Side-chain replacements in a minibinder against the replication protein A 14 kDa subunit

The binder covers a face of β-strands and the adjoining loops on the replication protein A 14 kDa subunit from Reduviidae. This surface mixes aromatic and aliphatic side chains with a few charged ones.

Target sequence: MTADESSFRVLVNGSLLPQFVGKVVTIFGTVNGTPRGSMFDIITTDKHLVSITLRKPLSEPIAGLVEVHGIVKNKDSIICNYYMMFPPDIASTYGKFIY

Starting 90-residue binder: EILDDRPVRSVVKLSDRVYRVVARVNGENVTLDAERIKGTKVPRYAAAHVSPDGSMVVFLSIEVPGDEADFRLAVLYRGEWYAKAQRMRL

Co-folded model of the target and the binder:
């Protein structure tokens, strides 16, 4: 284990999540379905469904491509430290290329 | 290879609000002007690019917590995603 592992923001995909339980990661995905209070789901770049849990309820609509930074809880879930949503006009364009 | 291990080729700070990034994506240099995201404590910047024929979308985020910055690219090409991260000292 490197001395500075906690400061690295490792970019992962869904298949890598089991290897990073307890670690801080960054992951991209598209919002899937309807958010539920403090939770929303994403479909990762490698097509895994992952549950994202926030510390507080969502304060904004969420859709399209997001970048999530958080601690991996298990192979299917992340405790979110913060996220970034890409601009809505880009998200609309993104939806046209996903199918 | 759509994205190699170090896709960010150059970074130029144009202003406090904009970084110009040249990234190698799908064998081409793509220039992105990443703009400061309002209201974030840690400086964060984002950009997106759609190729002229619509076949490729490139998303870039930059996070600058100190003298090192994290660059993250996500590329949608022909229905498939590609993503890479690169840490650089600015």

All structures and changes in binding described here come from prediction, not experiment. Each variant is built on the running best, initially the starting binder, and compared with it. Replacements are always in the binder and are carried forward only where stated.

The first variant combines A46→R and R87→K. A46 rests on target M84, while R87 touches target F8 and hydrogen-bonds to the S7 backbone. The pair is predicted to be deleterious. No reliable complex emerges, so the contacts cannot show which replacement is responsible.

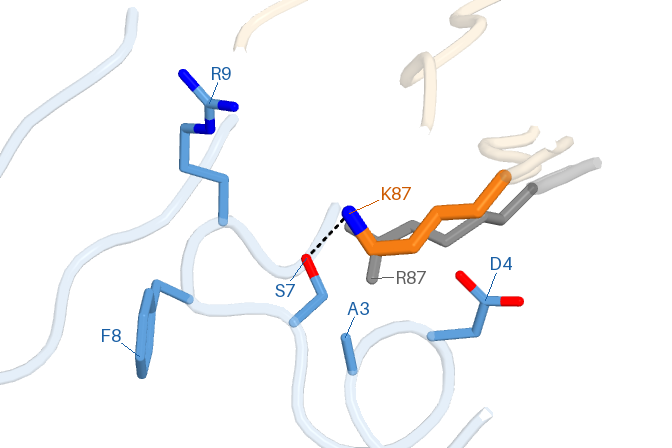
R87→K near target S7, F8 and R9, with the old side chain gray, the new one orange and target residues blue. In every panel, a dashed line is a polar contact in that particular model; the text counts only contacts that most of the models share.

In R72→K with K84→N, the original arginine forms a salt bridge to target E67 and lies against T26 and F28; K84 grazes target L11. The predicted effect is negative. The binder's placement becomes uncertain, and lysine may keep the charge without reproducing arginine's flat packing surface.

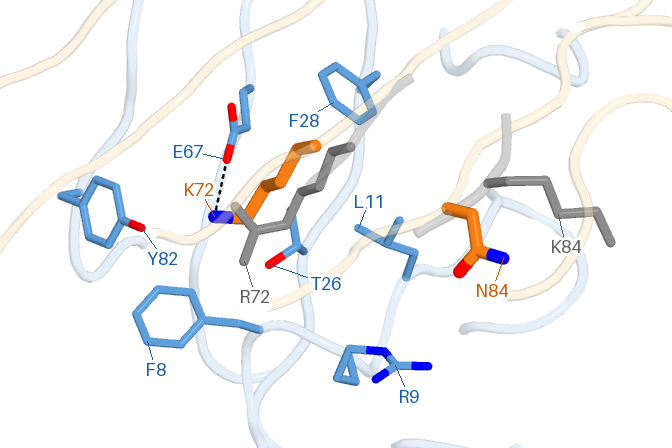
R72→K and K84→N near target L11, T26, F28 and E67.

A46→K and A85→W enlarge two alanines that touch target M84 and L11, respectively. The calculation favors the pair, which enters the running best. K46 retains the M84 contact and hydrogen-bonds to the target M85 backbone, while W85 lies on target R9. The binder shifts, losing polar contacts from its S61 and E63. Either longer side chain could supply the gain.

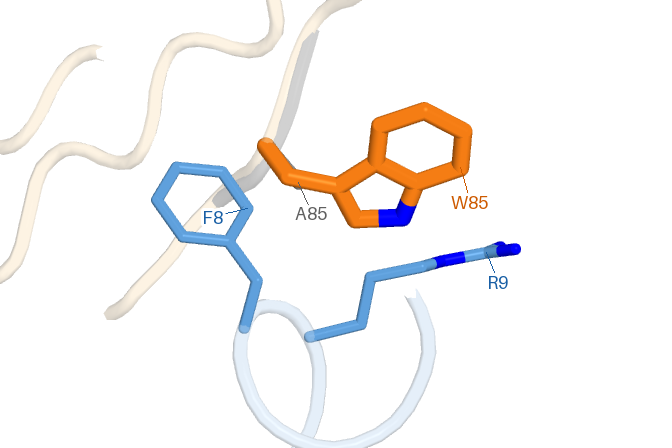
A85→W near target F8 and R9, with the old binder superposed on the new pose.

R72→N and R87→K alter arginines that now form salt bridges to target E67 and E5, respectively. This variant is strongly disfavored. It yields no dependable pose, plausibly in part because short, neutral asparagine cannot replace the bridge to E67.

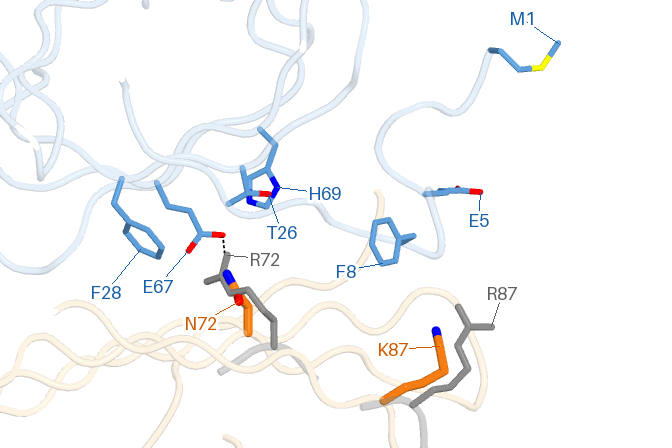
R72→N and R87→K near target E5, F8 and E67.

V42→G changes a loop residue without a persistent target contact, and F59→N removes a ring lying among target F28, L65, F86 and I90. The predicted effect is strongly negative, leaving the binding geometry unresolved. A polar amide probably suits this hydrophobic patch poorly, although glycine could also loosen the loop.

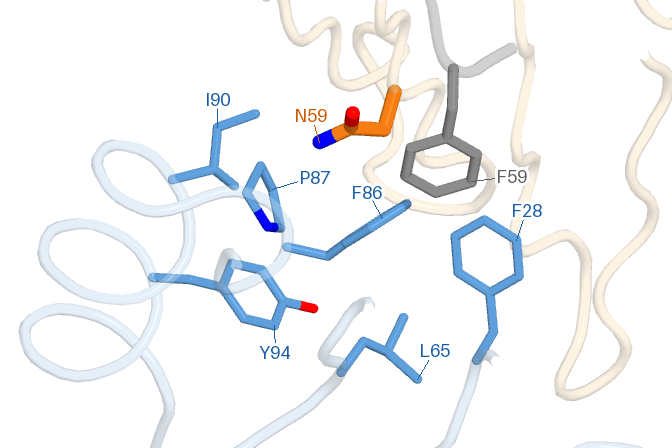
F59→N among target F28, L65, F86 and I90.

R87→Y alone replaces the strand 7 arginine paired with target E5. It is predicted to be highly deleterious. The binder can no longer be placed reliably, suggesting that arginine's charge or flexible reach matters beside the target's N-terminal segment.

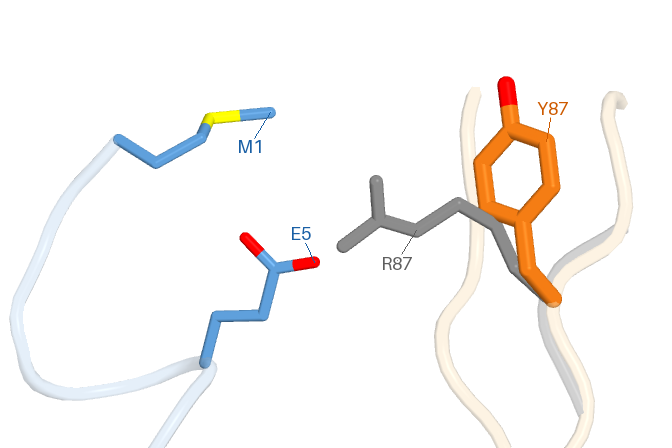
R87→Y near target M1 and E5, with the variant superposed on the earlier pose.

M56→Q accompanies L76→V. M56 only brushes target F97, whereas L76 nestles against target T45, Y94, F97 and I98. The calculation strongly disfavors the pair and gives no trustworthy arrangement. Valine may be too short to fill leucine's place, though the glutamine could contribute.

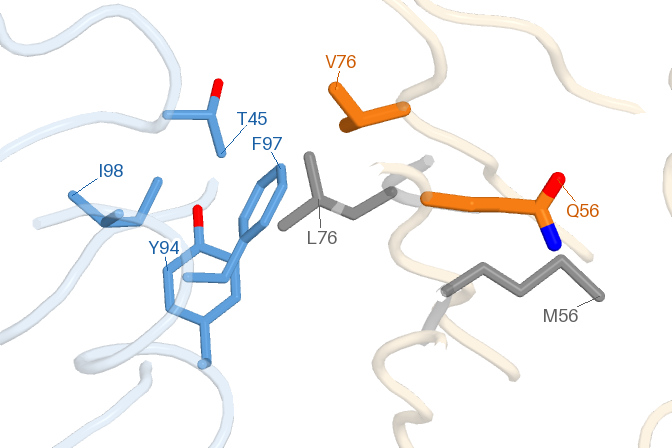
L76→V and M56→Q near target T45, Y94, F97 and I98.

I37→V trims a loop residue lying on target Y82 and M84, and A48→S adds a hydroxyl beside target F86 and I90. The predicted effect is large and negative. With no settled pose to inspect, lost packing and a buried hydroxyl are both possible causes.

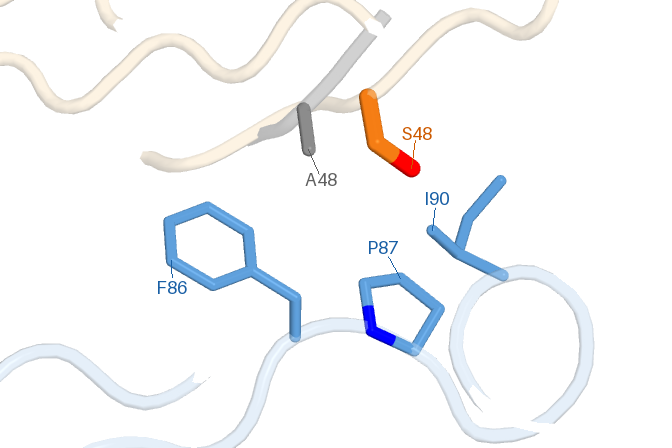
A48→S near target F86, P87 and I90.

V50→Y and R72→W introduce aromatic rings where valine touches target T93 and arginine contacts target F8 and E67. The variant is predicted to be strongly deleterious. Its docking is uncertain; added bulk or the missing salt bridge may be responsible.

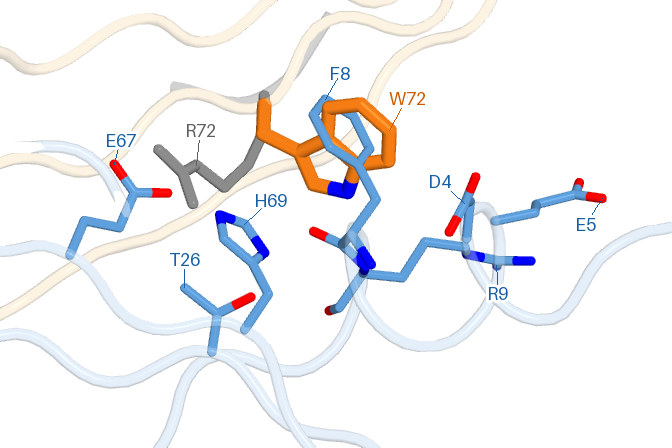
R72→W near target F8, T26 and E67, with the variant overlaid on the earlier pose.

V57→T exchanges a methyl for a hydroxyl on strand 5, where valine contacts target F97. The predicted effect is strongly positive, and T57 joins the running best. Threonine only skims target I90 and Y94, but the binder moves so that its S61 regains a hydrogen bond to target E67 and contact with M84. The benefit may come from this repositioning, since threonine's own contacts do not explain it.

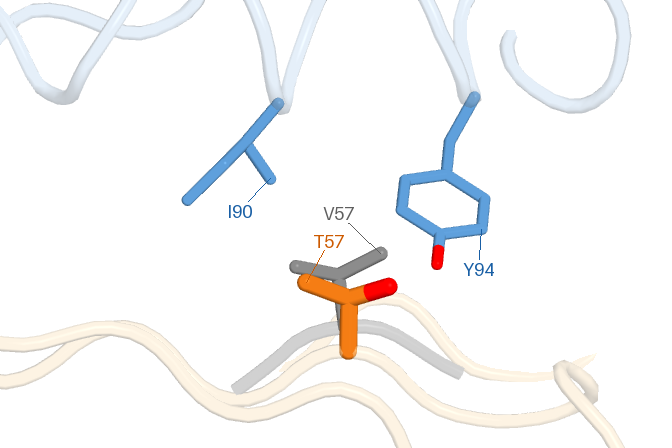
V57→T near target I90 and Y94, with the old binder overlaid on the new pose.

R72→I is paired with A74→F. Both original residues touch target F28, and R72 also engages target T26, E67 and the R9 backbone. The pair is strongly disfavored. Both new side chains reach target L11 and F28 in a shifted pose, but this hydrophobic packing apparently cannot compensate for arginine's polar interactions.

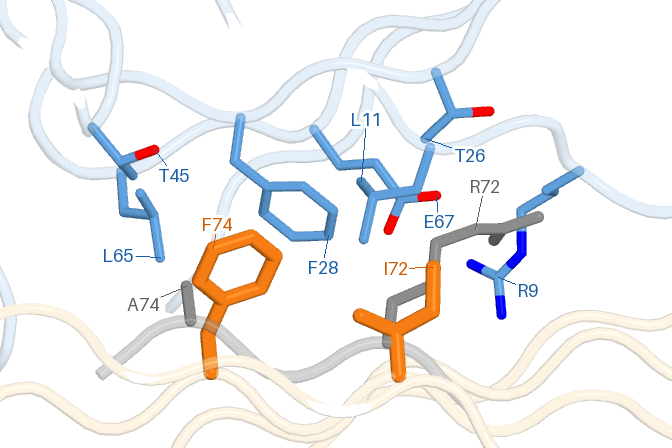
R72→I and A74→F near target L11, F28, T45 and E67.

K46→Q and R72→S remove two positive charges: the lysine contacting target M84, F86 and the M85 backbone, and the arginine bridging to target E67. The predicted effect is strongly negative. Q46 keeps only the F86 contact and S72 hardly reaches the target, so losses at both sites probably contribute.

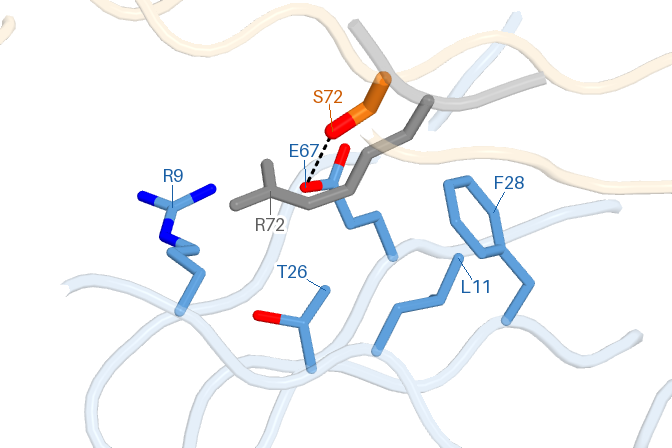
R72→S near target R9, F28 and E67.

P65→R replaces a proline resting on target R9, while W85→A removes a ring now against target V10 and L11. The combination is predicted to be beneficial, and both are carried forward. R65 lies along target R9 despite their like charges, and A85 touches L11. These contacts do not readily explain the gain, but tryptophan appears dispensable, hinting that K46 drove the earlier benefit.

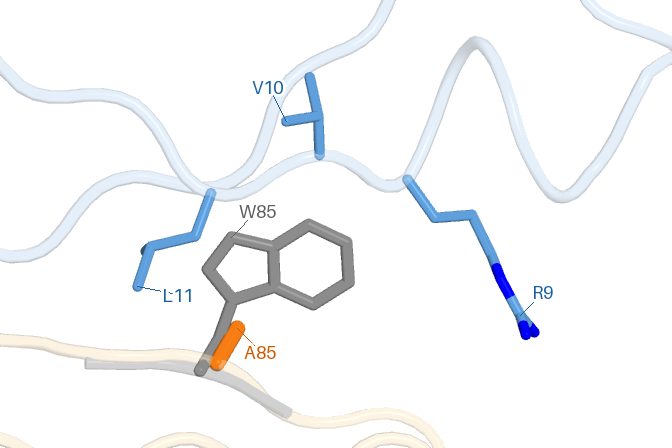
W85→A near target R9, V10 and L11.

R44→I and R72→Q replace one arginine lying on target Y82 and another contacting target T26, F28 and E67. The calculation strongly disfavors this variant. No well-defined complex results, consistent with a need for charge opposite E67, although the isoleucine's effect is not separated.

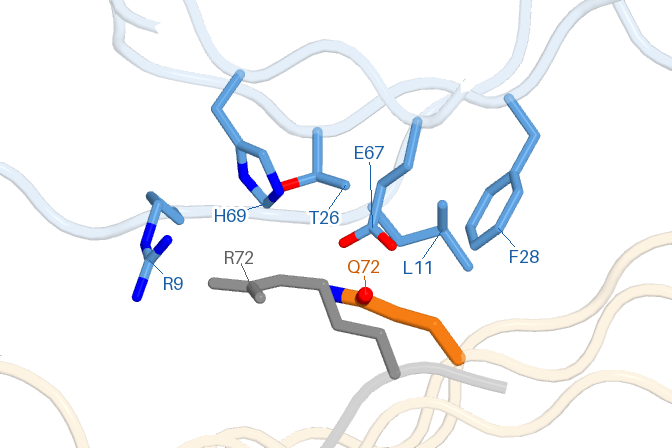
R72→Q near target T26, F28 and E67.

T40→K changes a loop residue touching target Y82, and R72→W replaces the partner of target E67. Together they are predicted to be highly deleterious. K40 makes no lasting contact, while W72 spreads across target L11, T26, F28, E67 and H69. Salt bridges are lost at position 72 and between binder D70 and target R9, which may outweigh the broader packing.

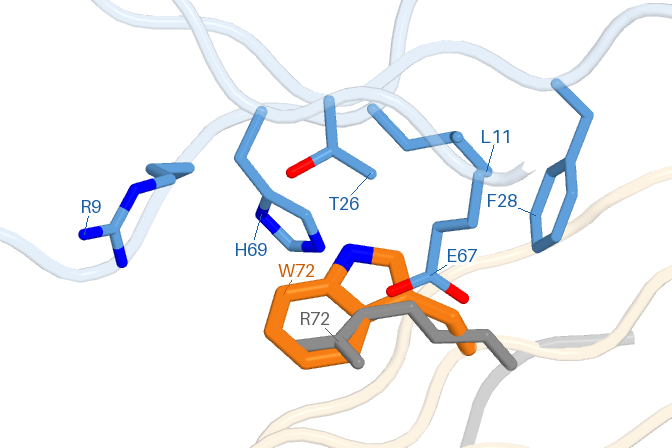
R72→W among target L11, T26, F28, E67 and H69.

F59→A and A85→G shrink residues that contact target L65 and F86, and target L11, respectively. The variant is predicted to be neutral, and the running best stands. A59 still touches F86 as the binder shifts, while G85 scarcely meets L11. The phenyl ring therefore seems inessential in this background.

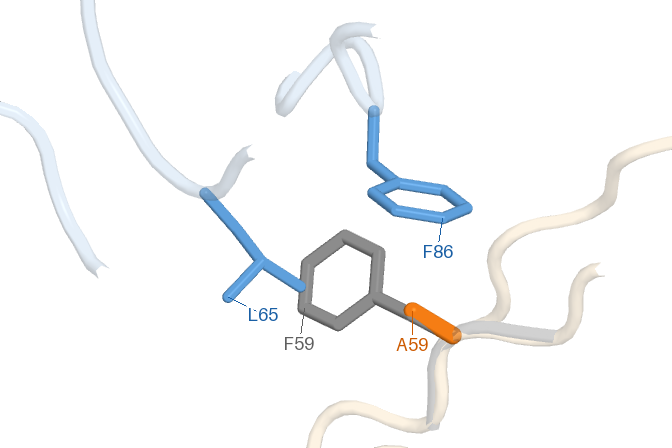
F59→A near target L65 and F86, with the old binder superposed on the new pose.

F59→M replaces the same ring, and R65→Q replaces the arginine alongside target R9. The predicted effect is negative. M59 preserves contact with target L65 and F86, whereas Q65 only grazes target F8 and R9. Reduced packing at position 65 is a plausible cause, though methionine may also fit less well.

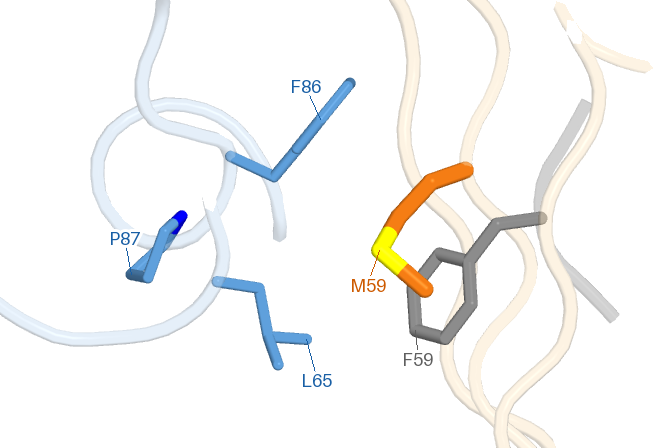
F59→M near target L65, F86 and P87.

R44→F changes the strand 4 residue on target Y82, and D70→E lengthens the acid paired with target R9. The calculation favors the pair, and both enter the running best. F44 contacts target H69, Y82 and M84; E70 gives up the salt bridge and, with binder E63 and E68, lies against target F8. A phenyl ring plausibly suits that aromatic and methionine patch, but neither replacement is tested alone.

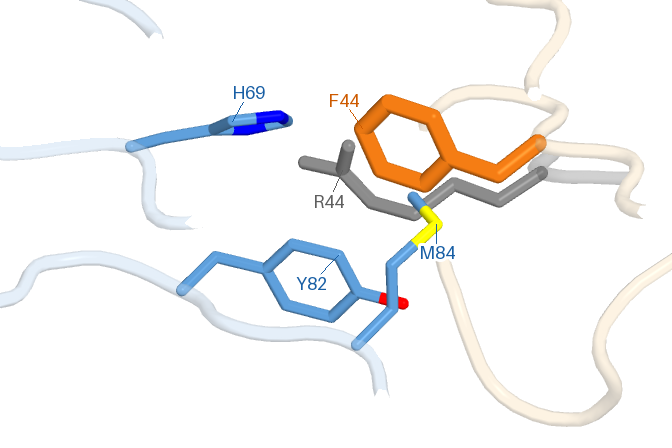
R44→F near target H69, Y82 and M84.

F44→Q removes that ring from target H69, Y82 and M84, while R72→D reverses the charge facing target E67. The variant is predicted to be strongly deleterious. No credible pose is obtained; repulsion from E67 and lost aromatic packing are both likely contributors.

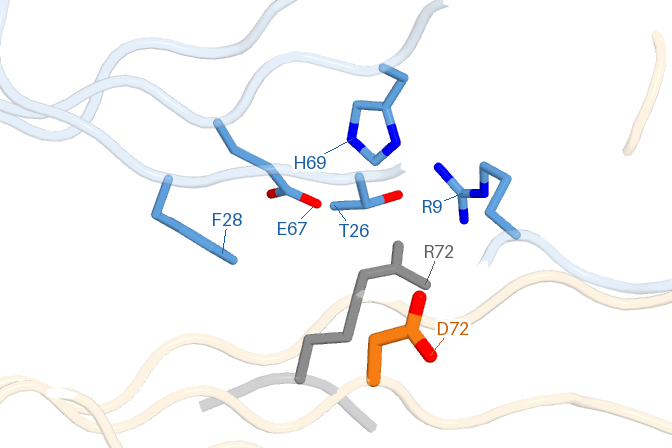
R72→D near target T26, F28 and E67.

The best design overall carries R44→F, A46→K, V57→T, P65→R and D70→E. The calculation strongly favors it over the start and models its interface with confidence.

Final sequence: EILDDRPVRSVVKLSDRVYRVVARVNGENVTLDAERIKGTKVPFYKAAHVSPDGSMTVFLSIEVRGDEAEFRLAVLYRGEWYAKAQRMRL

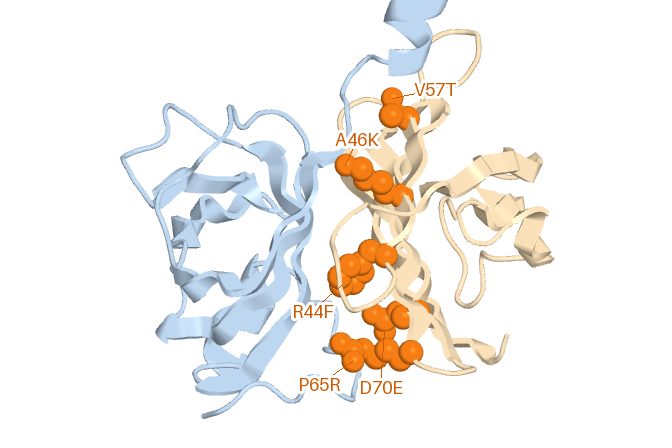
The final complex, with the target pale blue, the binder pale orange and side chains that differ from the start as orange spheres.

Against this target, the predictions favor hydrophobic packing supported by specific polar contacts. Binder R72 covers target T26 and F28 while pairing with E67; every variant replacing it is disfavored, even with lysine, although each also carries a second replacement. Binder R87 is preferred beside the target's N-terminal loop. Around target Y82 to F86, the favored binder offers I37, an aromatic ring at 44 and a lysine at 46 that reaches the backbone. Threonine is strongly preferred to valine at binder position 57, while R65 and E70, near target F8, have support only from paired replacements.

Binder positions 59 and 85 appear to tolerate alanine, so bulk there seems optional. The predictions argue against trading the charges at 72 or 87 for aromatic surface and, less directly, against small polar residues at 48 or 59 and shorter hydrophobic side chains at 37 or 76.